# Editing a nanobody against a ribonuclease P protein component

The target was a Hyphomicrobiales protein annotated as a ribonuclease P protein component, possibly just one domain of it. The site was a β-strand and its neighbouring helices, contacted by the nanobody's CDR2 and CDR3 loops.

Target: MAMVSEPQDFARKLRRQATKPEDILWELVRNRRINGLKFRRQAPLLAYTVDFLCFERKLAIEIDGNQHLADRDYDAARSVEIESHGFVLIRFRNEEVLNDRDAVVAKIRAAAEAI

Starting nanobody: QVQLQESGGGLVQAGGSLRLSCAASGGTLSIPAVAWFRQAPGKAREFAAGIGLRVPLTDYEDSVKGRFTISRDNAKNTMYLQMNSLKPEDTAVYYCAAQRGGVIYGSGSEEYYDYWGKGTQVTVSS

This is the structural model for those sequences.
Amino acid sequence: MAMVSEPQDFARKLRRQATKPEDILWELVRNRRINGLKFRRQAPLLAYTVDFLCFERKLAIEIDGNQHLADRDYDAARSVEIESHGFVLIRFRNEEVLNDRDAVVAKIRAAAEAI
Amino acid sequence: QVQLQESGGGLVQAGGSLRLSCAASGGTLSIPAVAWFRQAPGKAREFAAGIGLRVPLTDYEDSVKGRFTISRDNAKNTMYLQMNSLKPEDTAVYYCAAQRGGVIYGSGSEEYYDYWGKGTQVTVSS
Repeated sequence: MAMVSEPQDFARKLRRQATKPEDILWELVRNRRINGLKFRRQAPLLAYTVDFLCFERKLAIEIDGNQHLADRDYDAARSVEIESHGFVLIRFRNEEVLNDRDAVVAKIRAAAEAI
Repeated sequence: QVQLQESGGGLVQAGGSLRLSCAASGGTLSIPAVAWFRQAPGKAREFAAGIGLRVPLTDYEDSVKGRFTISRDNAKNTMYLQMNSLKPEDTAVYYCAAQRGGVIYGSGSEEYYDYWGKGTQVTVSS
């Protein structure tokens, strides 16, 4: 019985790893799935790397976990610098990406259309 | 330095409406997002509604969705919270808050907000 449950536990662990918020958000935006826009993952932007970037709309998207709170001054200065060069930076919490994917897509689409 | 000033609070009967205002002043390059938080007696301060200023996306706490509407007036540098169908449990001090950078959706944590007003009391009687 333990051997049967071990393969199920391993598969469950792999599914959890495959559903990390960044992987989920990538699946939502890749292959021009949102308004035909091209997003690049882990893209360089100025001196930084952002989680997702659409060059056409100057739209940067990040997933903001608890580590964002640990260095707010750095993160705020980074955000201000990115925005001062004409980019729009939006952030989603891990819980939002995990629990309400339709809302995330709707917010990304609305942001891209407002730019 | 950004300064935020709330107004529009007061006493209202259940089922009534109020409109809160948050005026922003002081020199800043950009205020990407603003929000309303509220603190009921004996409770922690909680997120109620937020709006991005460059991209006017909105977000609402579940208990206020459909009753509260956040908006802004760029000409007046003012954000509003229209509160309809008020309930006694909406009684709280309402705070205007602003982030220094980025728009964070789904953020119920006041730790993401760097600038705060003094608060305005809303009391909803039954």

All structures and binding changes were computed, and none was confirmed by measurement. Numbering runs sequentially along each chain, without an antibody scheme, and all edits were on the binder.

## Round 1

The edits were p.Tyr105Thr/p.Glu111Gly, both in CDR3. Tyr105 had packed against target Ile90, Phe92 and Lys107 and paired backbones with Arg91, while Glu111 contacted target Leu69 and Arg72.

The predicted complex was more stable, and this became the current lead. Thr105 kept the pairing and added hydrogen bonds to target Glu96 and the Arg91 backbone, whereas Gly111 made little contact. A small hydroxyl side chain plausibly suited the strand edge, though neither edit was tested alone.

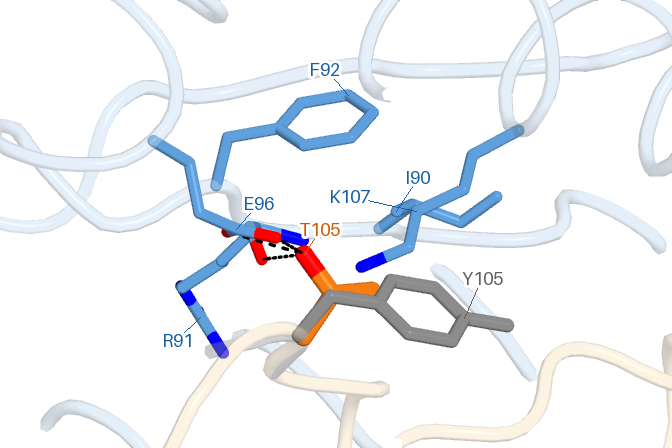
p.Tyr105Thr among target Ile90, Arg91, Phe92, Glu96 and Lys107, with the old side chain gray, the new orange and target residues blue. Here and below, any dashes link polar atoms that lie close in one sampled model; the text follows the consensus of the predictions, so the two can differ.

## Round 2

Next came p.Ile104Val/p.Gly106Val. Ile104 had rested on target Arg91 and Arg93, and the Gly106 backbone had hydrogen-bonded to target Glu96.

The modelled complex was less stable, so the lead stayed. Val104 paired with the target Leu89 backbone, Val106 found no lasting contact, and binder Val103 and Thr105 lost their pairing with target Arg91. The loop may have slipped along the strand.

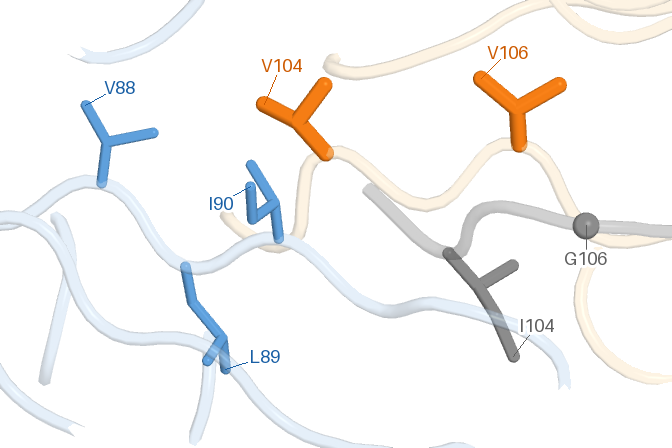
p.Ile104Val/p.Gly106Val near target Val88, Leu89 and Ile90, with the old binder laid onto the new pose.

## Round 3

In p.Gly101Val/p.Thr105Tyr/p.Gly106Arg, Gly101 had only grazed the target, Thr105 had bonded to target Arg91 and Glu96, and Gly106 to Glu96.

Predicted affinity declined sharply, and the edits were dropped. The pose shifted: Val101 met target Ser79, Tyr105 merely packed on Arg91, and Arg106 sat by the like-charged Arg93. Binder Arg100 lost its salt bridge to target Asp73. Bulk and repulsion probably displaced the loop.

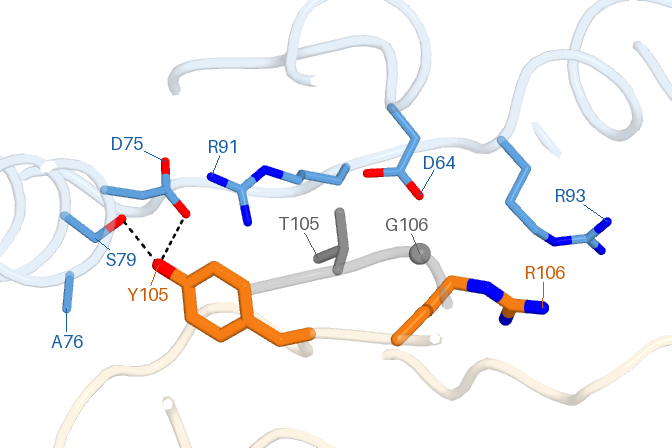
p.Thr105Tyr/p.Gly106Arg near target Arg91 and Arg93, with the old binder laid onto the new pose.

## Round 4

The pair p.Gly102Glu/p.Thr105Val replaced a glycine whose backbone bonded to target Glu83 and the threonine holding target Arg91 and Glu96.

This binder was predicted to bind far more weakly than the lead and was discarded. Glu102 faced target Glu83, acid against acid. Val105, threonine's shape without the hydroxyl, scarcely reached target Arg91. Either change could explain the loss.

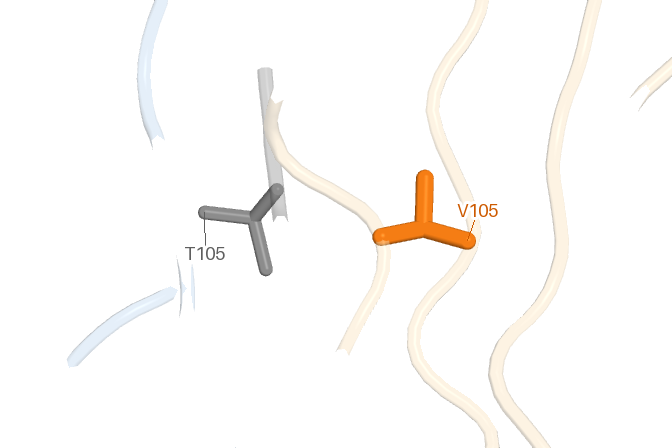
p.Thr105Val, with the old binder laid onto the new pose and no target residue near enough to draw.

## Round 5

This round tried p.Arg54Ser/p.Ser109Ile/p.Gly111Asp. Arg54 in CDR2 had formed a salt bridge with target Glu83, while Ser109 and Gly111 had brushed target Leu69.

Computed affinity decreased relative to the lead, which stood. Ile109 packed on target Arg93 and Asp111 on Leu69, but Ser54 only skimmed Val88. The added packing apparently did not repay the lost charge pair.

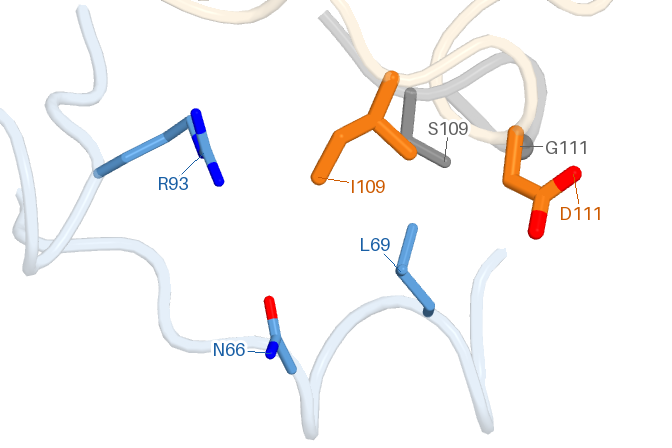
p.Ser109Ile/p.Gly111Asp beside target Asn66, Leu69 and Arg93.

## Round 6

With p.Arg54Ile/p.Asp59Pro/p.Gln99His, Arg54 had been paired with target Glu83 and Asp59 with target Lys107. Gln99 had hardly met target Arg72.

Expected binding was greatly diminished, and the lead was kept. No reliable pose emerged, so new contacts could not be read. Removing both CDR2 salt bridges was a plausible cause.

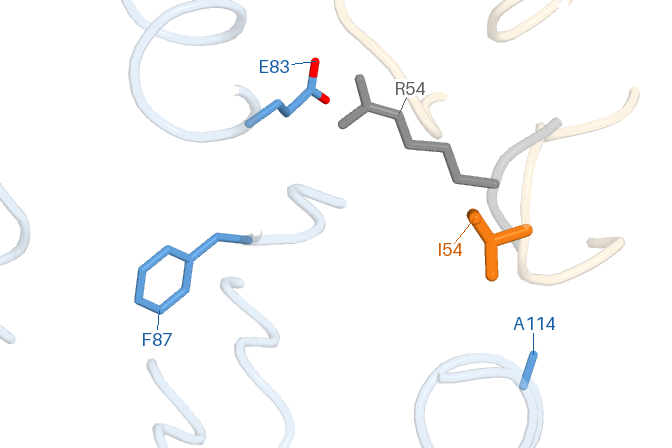
p.Arg54Ile near target Glu83, Phe87 and Ala114, with the variant laid onto the lead's pose.

## Round 7

The edits were p.Leu57Ser/p.Ser109Phe. Leu57 had lain against target Ile90 and Lys107, and Ser109 had been marginal to the interface.

The predicted complex was less stable, leaving the lead unchanged. Phe109 reached target Leu69, while Ser57 retained Lys107 but lost Ile90. Serine was probably too small and polar to cover that hydrophobic patch.

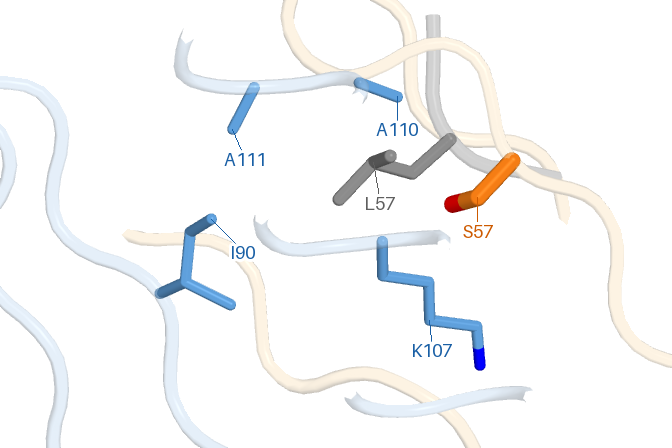
p.Leu57Ser among target Ile90, Lys107, Ala110 and Ala111.

## Round 8

Next was p.Pro56Asp/p.Ile104Asn/p.Tyr112Leu. Pro56 had grazed target Ala114, and Ile104 had packed on target Arg91 and Arg93. Tyr112 had hydrogen-bonded to target Asp64 and leaned on Leu69.

The modelled complex lost stability, and the variant was set aside. Asp56 had no steady partner, Asn104 paired backbones with target Leu89, and Leu112 kept only a backbone bond to target Arg72. Leucine cannot replace tyrosine's hydroxyl, which likely contributed.

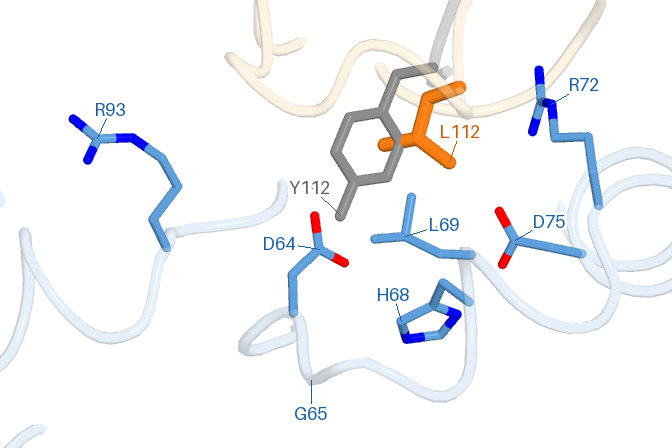
p.Tyr112Leu near target Asp64, His68, Leu69 and Arg72.

## Round 9

In p.Gly102Arg/p.Ser107Gly/p.Gly111Ala, the Gly102 and Ser107 backbones had bonded to target Glu83 and Arg93 respectively, and Gly111 had contributed little.

Predicted affinity declined, so the lead remained. Arg102 bridged to target Asp64 and Asp75 but approached Arg72 and Arg91, and binder Tyr112 lost its Asp64 bond. Gly107 barely reached target Arg93, while Ala111 bonded to Arg72 through its backbone. The arginine seemed to compete with an existing contact.

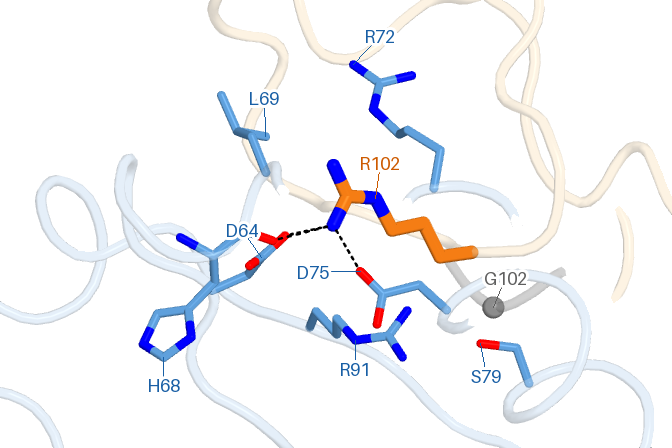
p.Gly102Arg among target Asp64, Arg72, Asp75 and Arg91.

## Round 10

This round tested p.Asp59Lys/p.Ile104Gln/p.Thr105Gln. Asp59 had paired with target Lys107 despite nearby Glu96, while Ile104 and Thr105 had lain along target Arg91.

The binder was predicted to bind much more weakly and was not kept. Its placement was too uncertain to assign contacts. Lys59 might have repelled target Lys107, and flexible glutamines might favor strand pairing less than β-branched residues do.

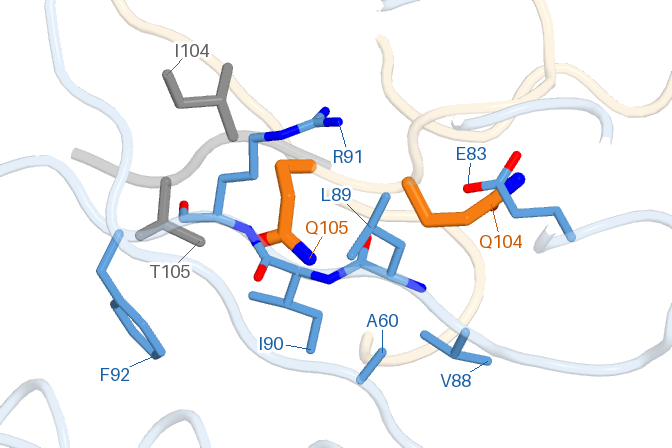
p.Ile104Gln/p.Thr105Gln near target Leu89, Ile90 and Arg91, with the variant laid onto the lead's pose.

## Round 11

With p.Leu57Lys/p.Gly101Thr/p.Gly102Ile, Leu57 had covered target Ile90 and Lys107, Gly101 had skimmed target Ser79 and Val80, and Gly102 had bonded to target Glu83.

Computed affinity fell far below the lead's, and the edits were abandoned. No dependable pose was found. Branched side chains may have crowded the glycine turn, and Lys57 may have repelled target Lys107.

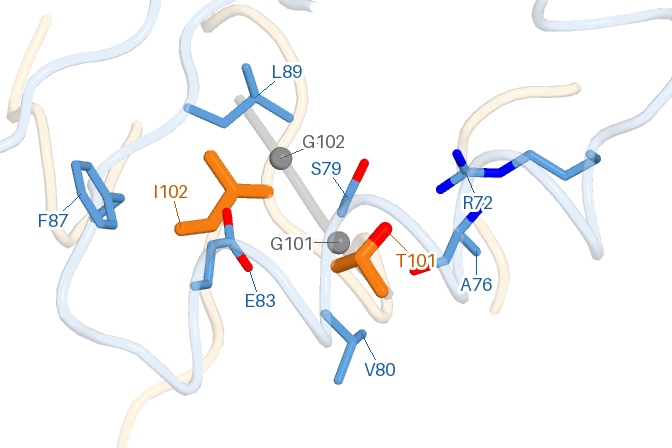
p.Gly101Thr/p.Gly102Ile near target Ser79, Val80 and Glu83, with the variant laid onto the lead's pose.

## Round 12

The edits were p.Arg54Leu/p.Ser109Asp/p.Tyr112Arg. Arg54 had engaged target Glu83, Tyr112 had held target Asp64 and Leu69, and Ser109 had touched little.

Expected binding was diminished, and the lead carried on. Leu54 lost steady contact and Asp109 stayed peripheral. Arg112 bridged to target Asp64 and Asp75 but neighboured Arg93. As in round 9, nearby positive charge may have offset the new salt bridges.

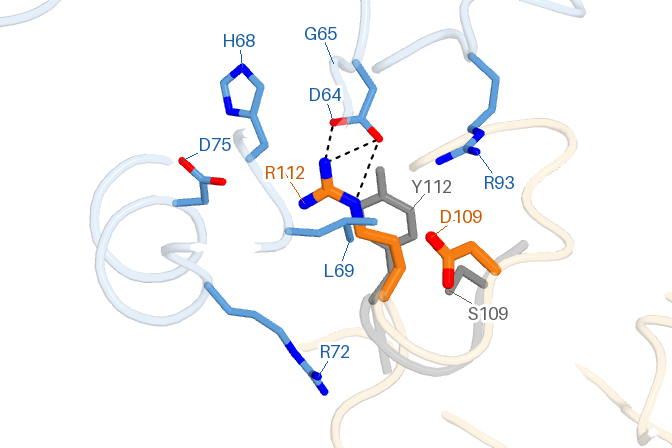
p.Ser109Asp/p.Tyr112Arg near target Asp64, Leu69, Asp75 and Arg93.

## Round 13

Next came p.Gly102Arg/p.Ser109Thr/p.Tyr112Gly. Gly102 had bonded to target Glu83, Tyr112 to target Asp64, and Ser109 had brushed target Arg93.

The predicted complex was far less stable, so nothing carried forward. The variant had no trustworthy pose. Stripping away the tyrosine ring while enlarging position 102 probably unsettled CDR3 at two points.

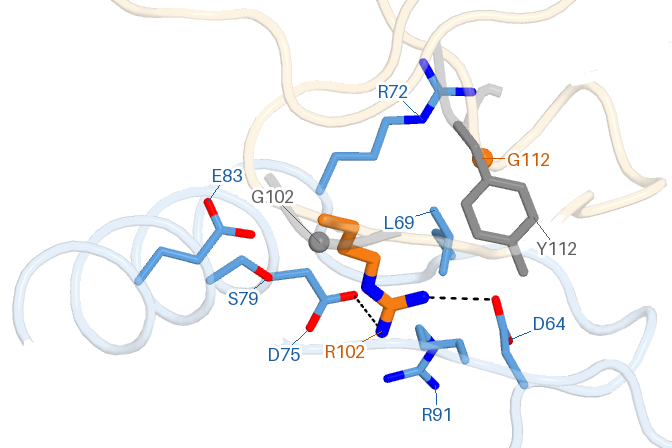
p.Gly102Arg/p.Tyr112Gly near target Asp64, Leu69 and Glu83, with the variant laid onto the lead's pose.

## Round 14

The pair p.Arg100Thr/p.Asp114Glu altered two salt-bridging residues: Arg100 had paired with target Asp73, and Asp114 with target Arg72.

The modelled complex was less stable, and the lead held. Both bridges vanished, with Thr100 only grazing target Ala76 and Val80, and Glu114 grazing Arg72. Glutamate kept the charge, so side-chain length and placement seemed to matter too.

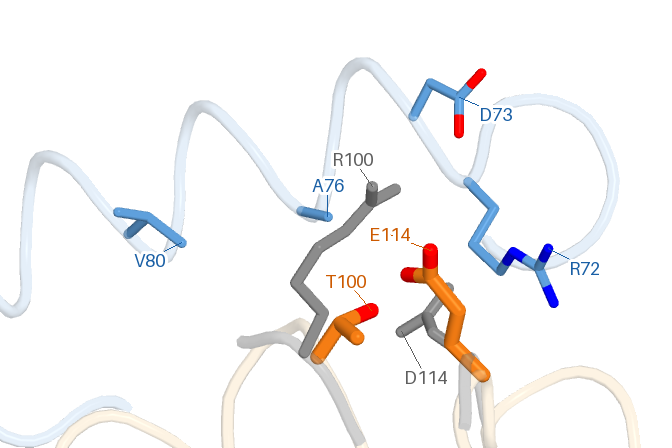
p.Arg100Thr/p.Asp114Glu beside target Arg72, Asp73, Ala76 and Val80.

## Round 15

In p.Pro32Gly/p.Ile104Val/p.Ser109Thr, Pro32 in CDR1 had barely met target Glu83, Ile104 had packed on target Arg91 and Arg93, and Ser109 had brushed Leu69 and Arg93 on the target.

Predicted affinity improved, making this the current lead. Val104 kept the same packing, while Gly32 and Thr109 had no stable partners. The contacts did not explain the gain, but valine was evidently tolerable at 104 despite round 2.

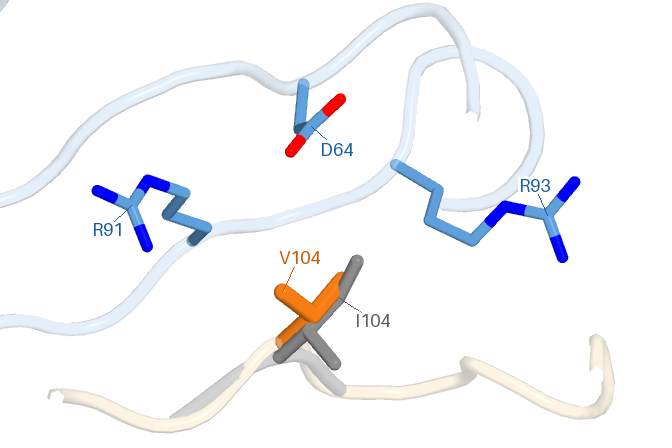
p.Ile104Val beside target Asp64, Arg91 and Arg93.

## Round 16

This round tried p.Val55Ile/p.Gly106Val/p.Thr109Ile. Val55 had packed on target Val88, Ala111, Ala114 and Ile115. Gly106 now only grazed the target, and Thr109 had no steady contact.

The binder was predicted to bind more strongly and took the lead. Ile55 packed on target Val88 and Ala114, while Val106 and Ile109 touched little. Binder Arg54 gained a bond to the target Phe87 backbone, and Leu57 moved from target Ile90 to Ala110. CDR2 may have settled more snugly, though no edit was isolated. Val106 and Ile109 had both appeared in losing variants, so context likely mattered.

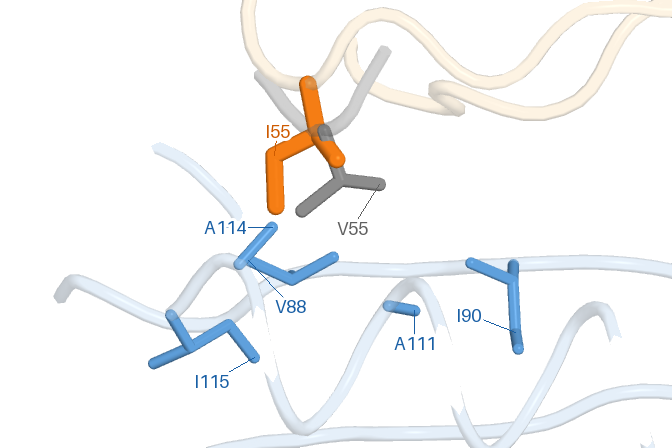
p.Val55Ile among target Val88, Ile90, Ala111, Ala114 and Ile115.

## What the predictions favored

The best design combined rounds 1, 15 and 16. It had a confidently modelled interface and was predicted to bind far better than the start.

Final nanobody: QVQLQESGGGLVQAGGSLRLSCAASGGTLSIGAVAWFRQAPGKAREFAAGIGLRIPLTDYEDSVKGRFTISRDNAKNTMYLQMNSLKPEDTAVYYCAAQRGGVVTVSGIEGYYDYWGKGTQVTVSS

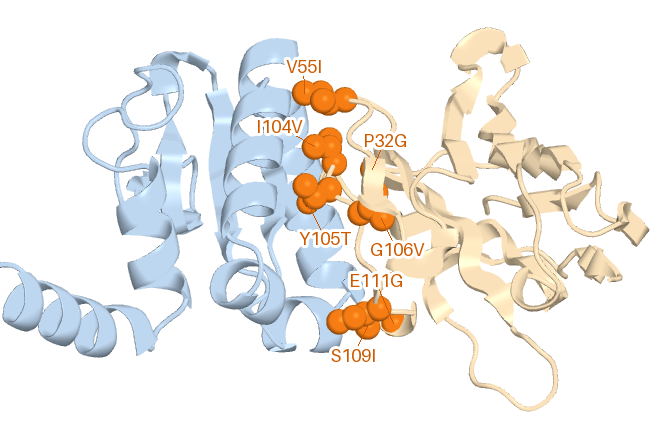
The final complex, with the target pale blue, the binder pale orange and side chains differing from the start as orange spheres.

The predictions favored a CDR3 lying along target Leu89 to Arg91, with compact Val104 pairing backbones and Thr105 offering a hydroxyl. They also favored aliphatic residues at binder 55 and 57, covering target Val88, Ala110, Ala111 and Ala114, and tyrosine at binder 112, bonding to target Asp64 while packing on His68 and Leu69.

Around that core, the preferred charges were binder Asp59 against target Lys107, Arg100 against Asp73, Asp114 against Arg72, and Arg54 by Glu83 and the Phe87 backbone.

Every variant that replaced binder Gly101, Gly102, Thr105, Tyr112 or those charged residues fared worse, although always alongside other edits. The models argued for avoiding bulk in the glycine turn and extra arginines near target Arg72, Arg91 and Arg93, even where those offered new salt bridges.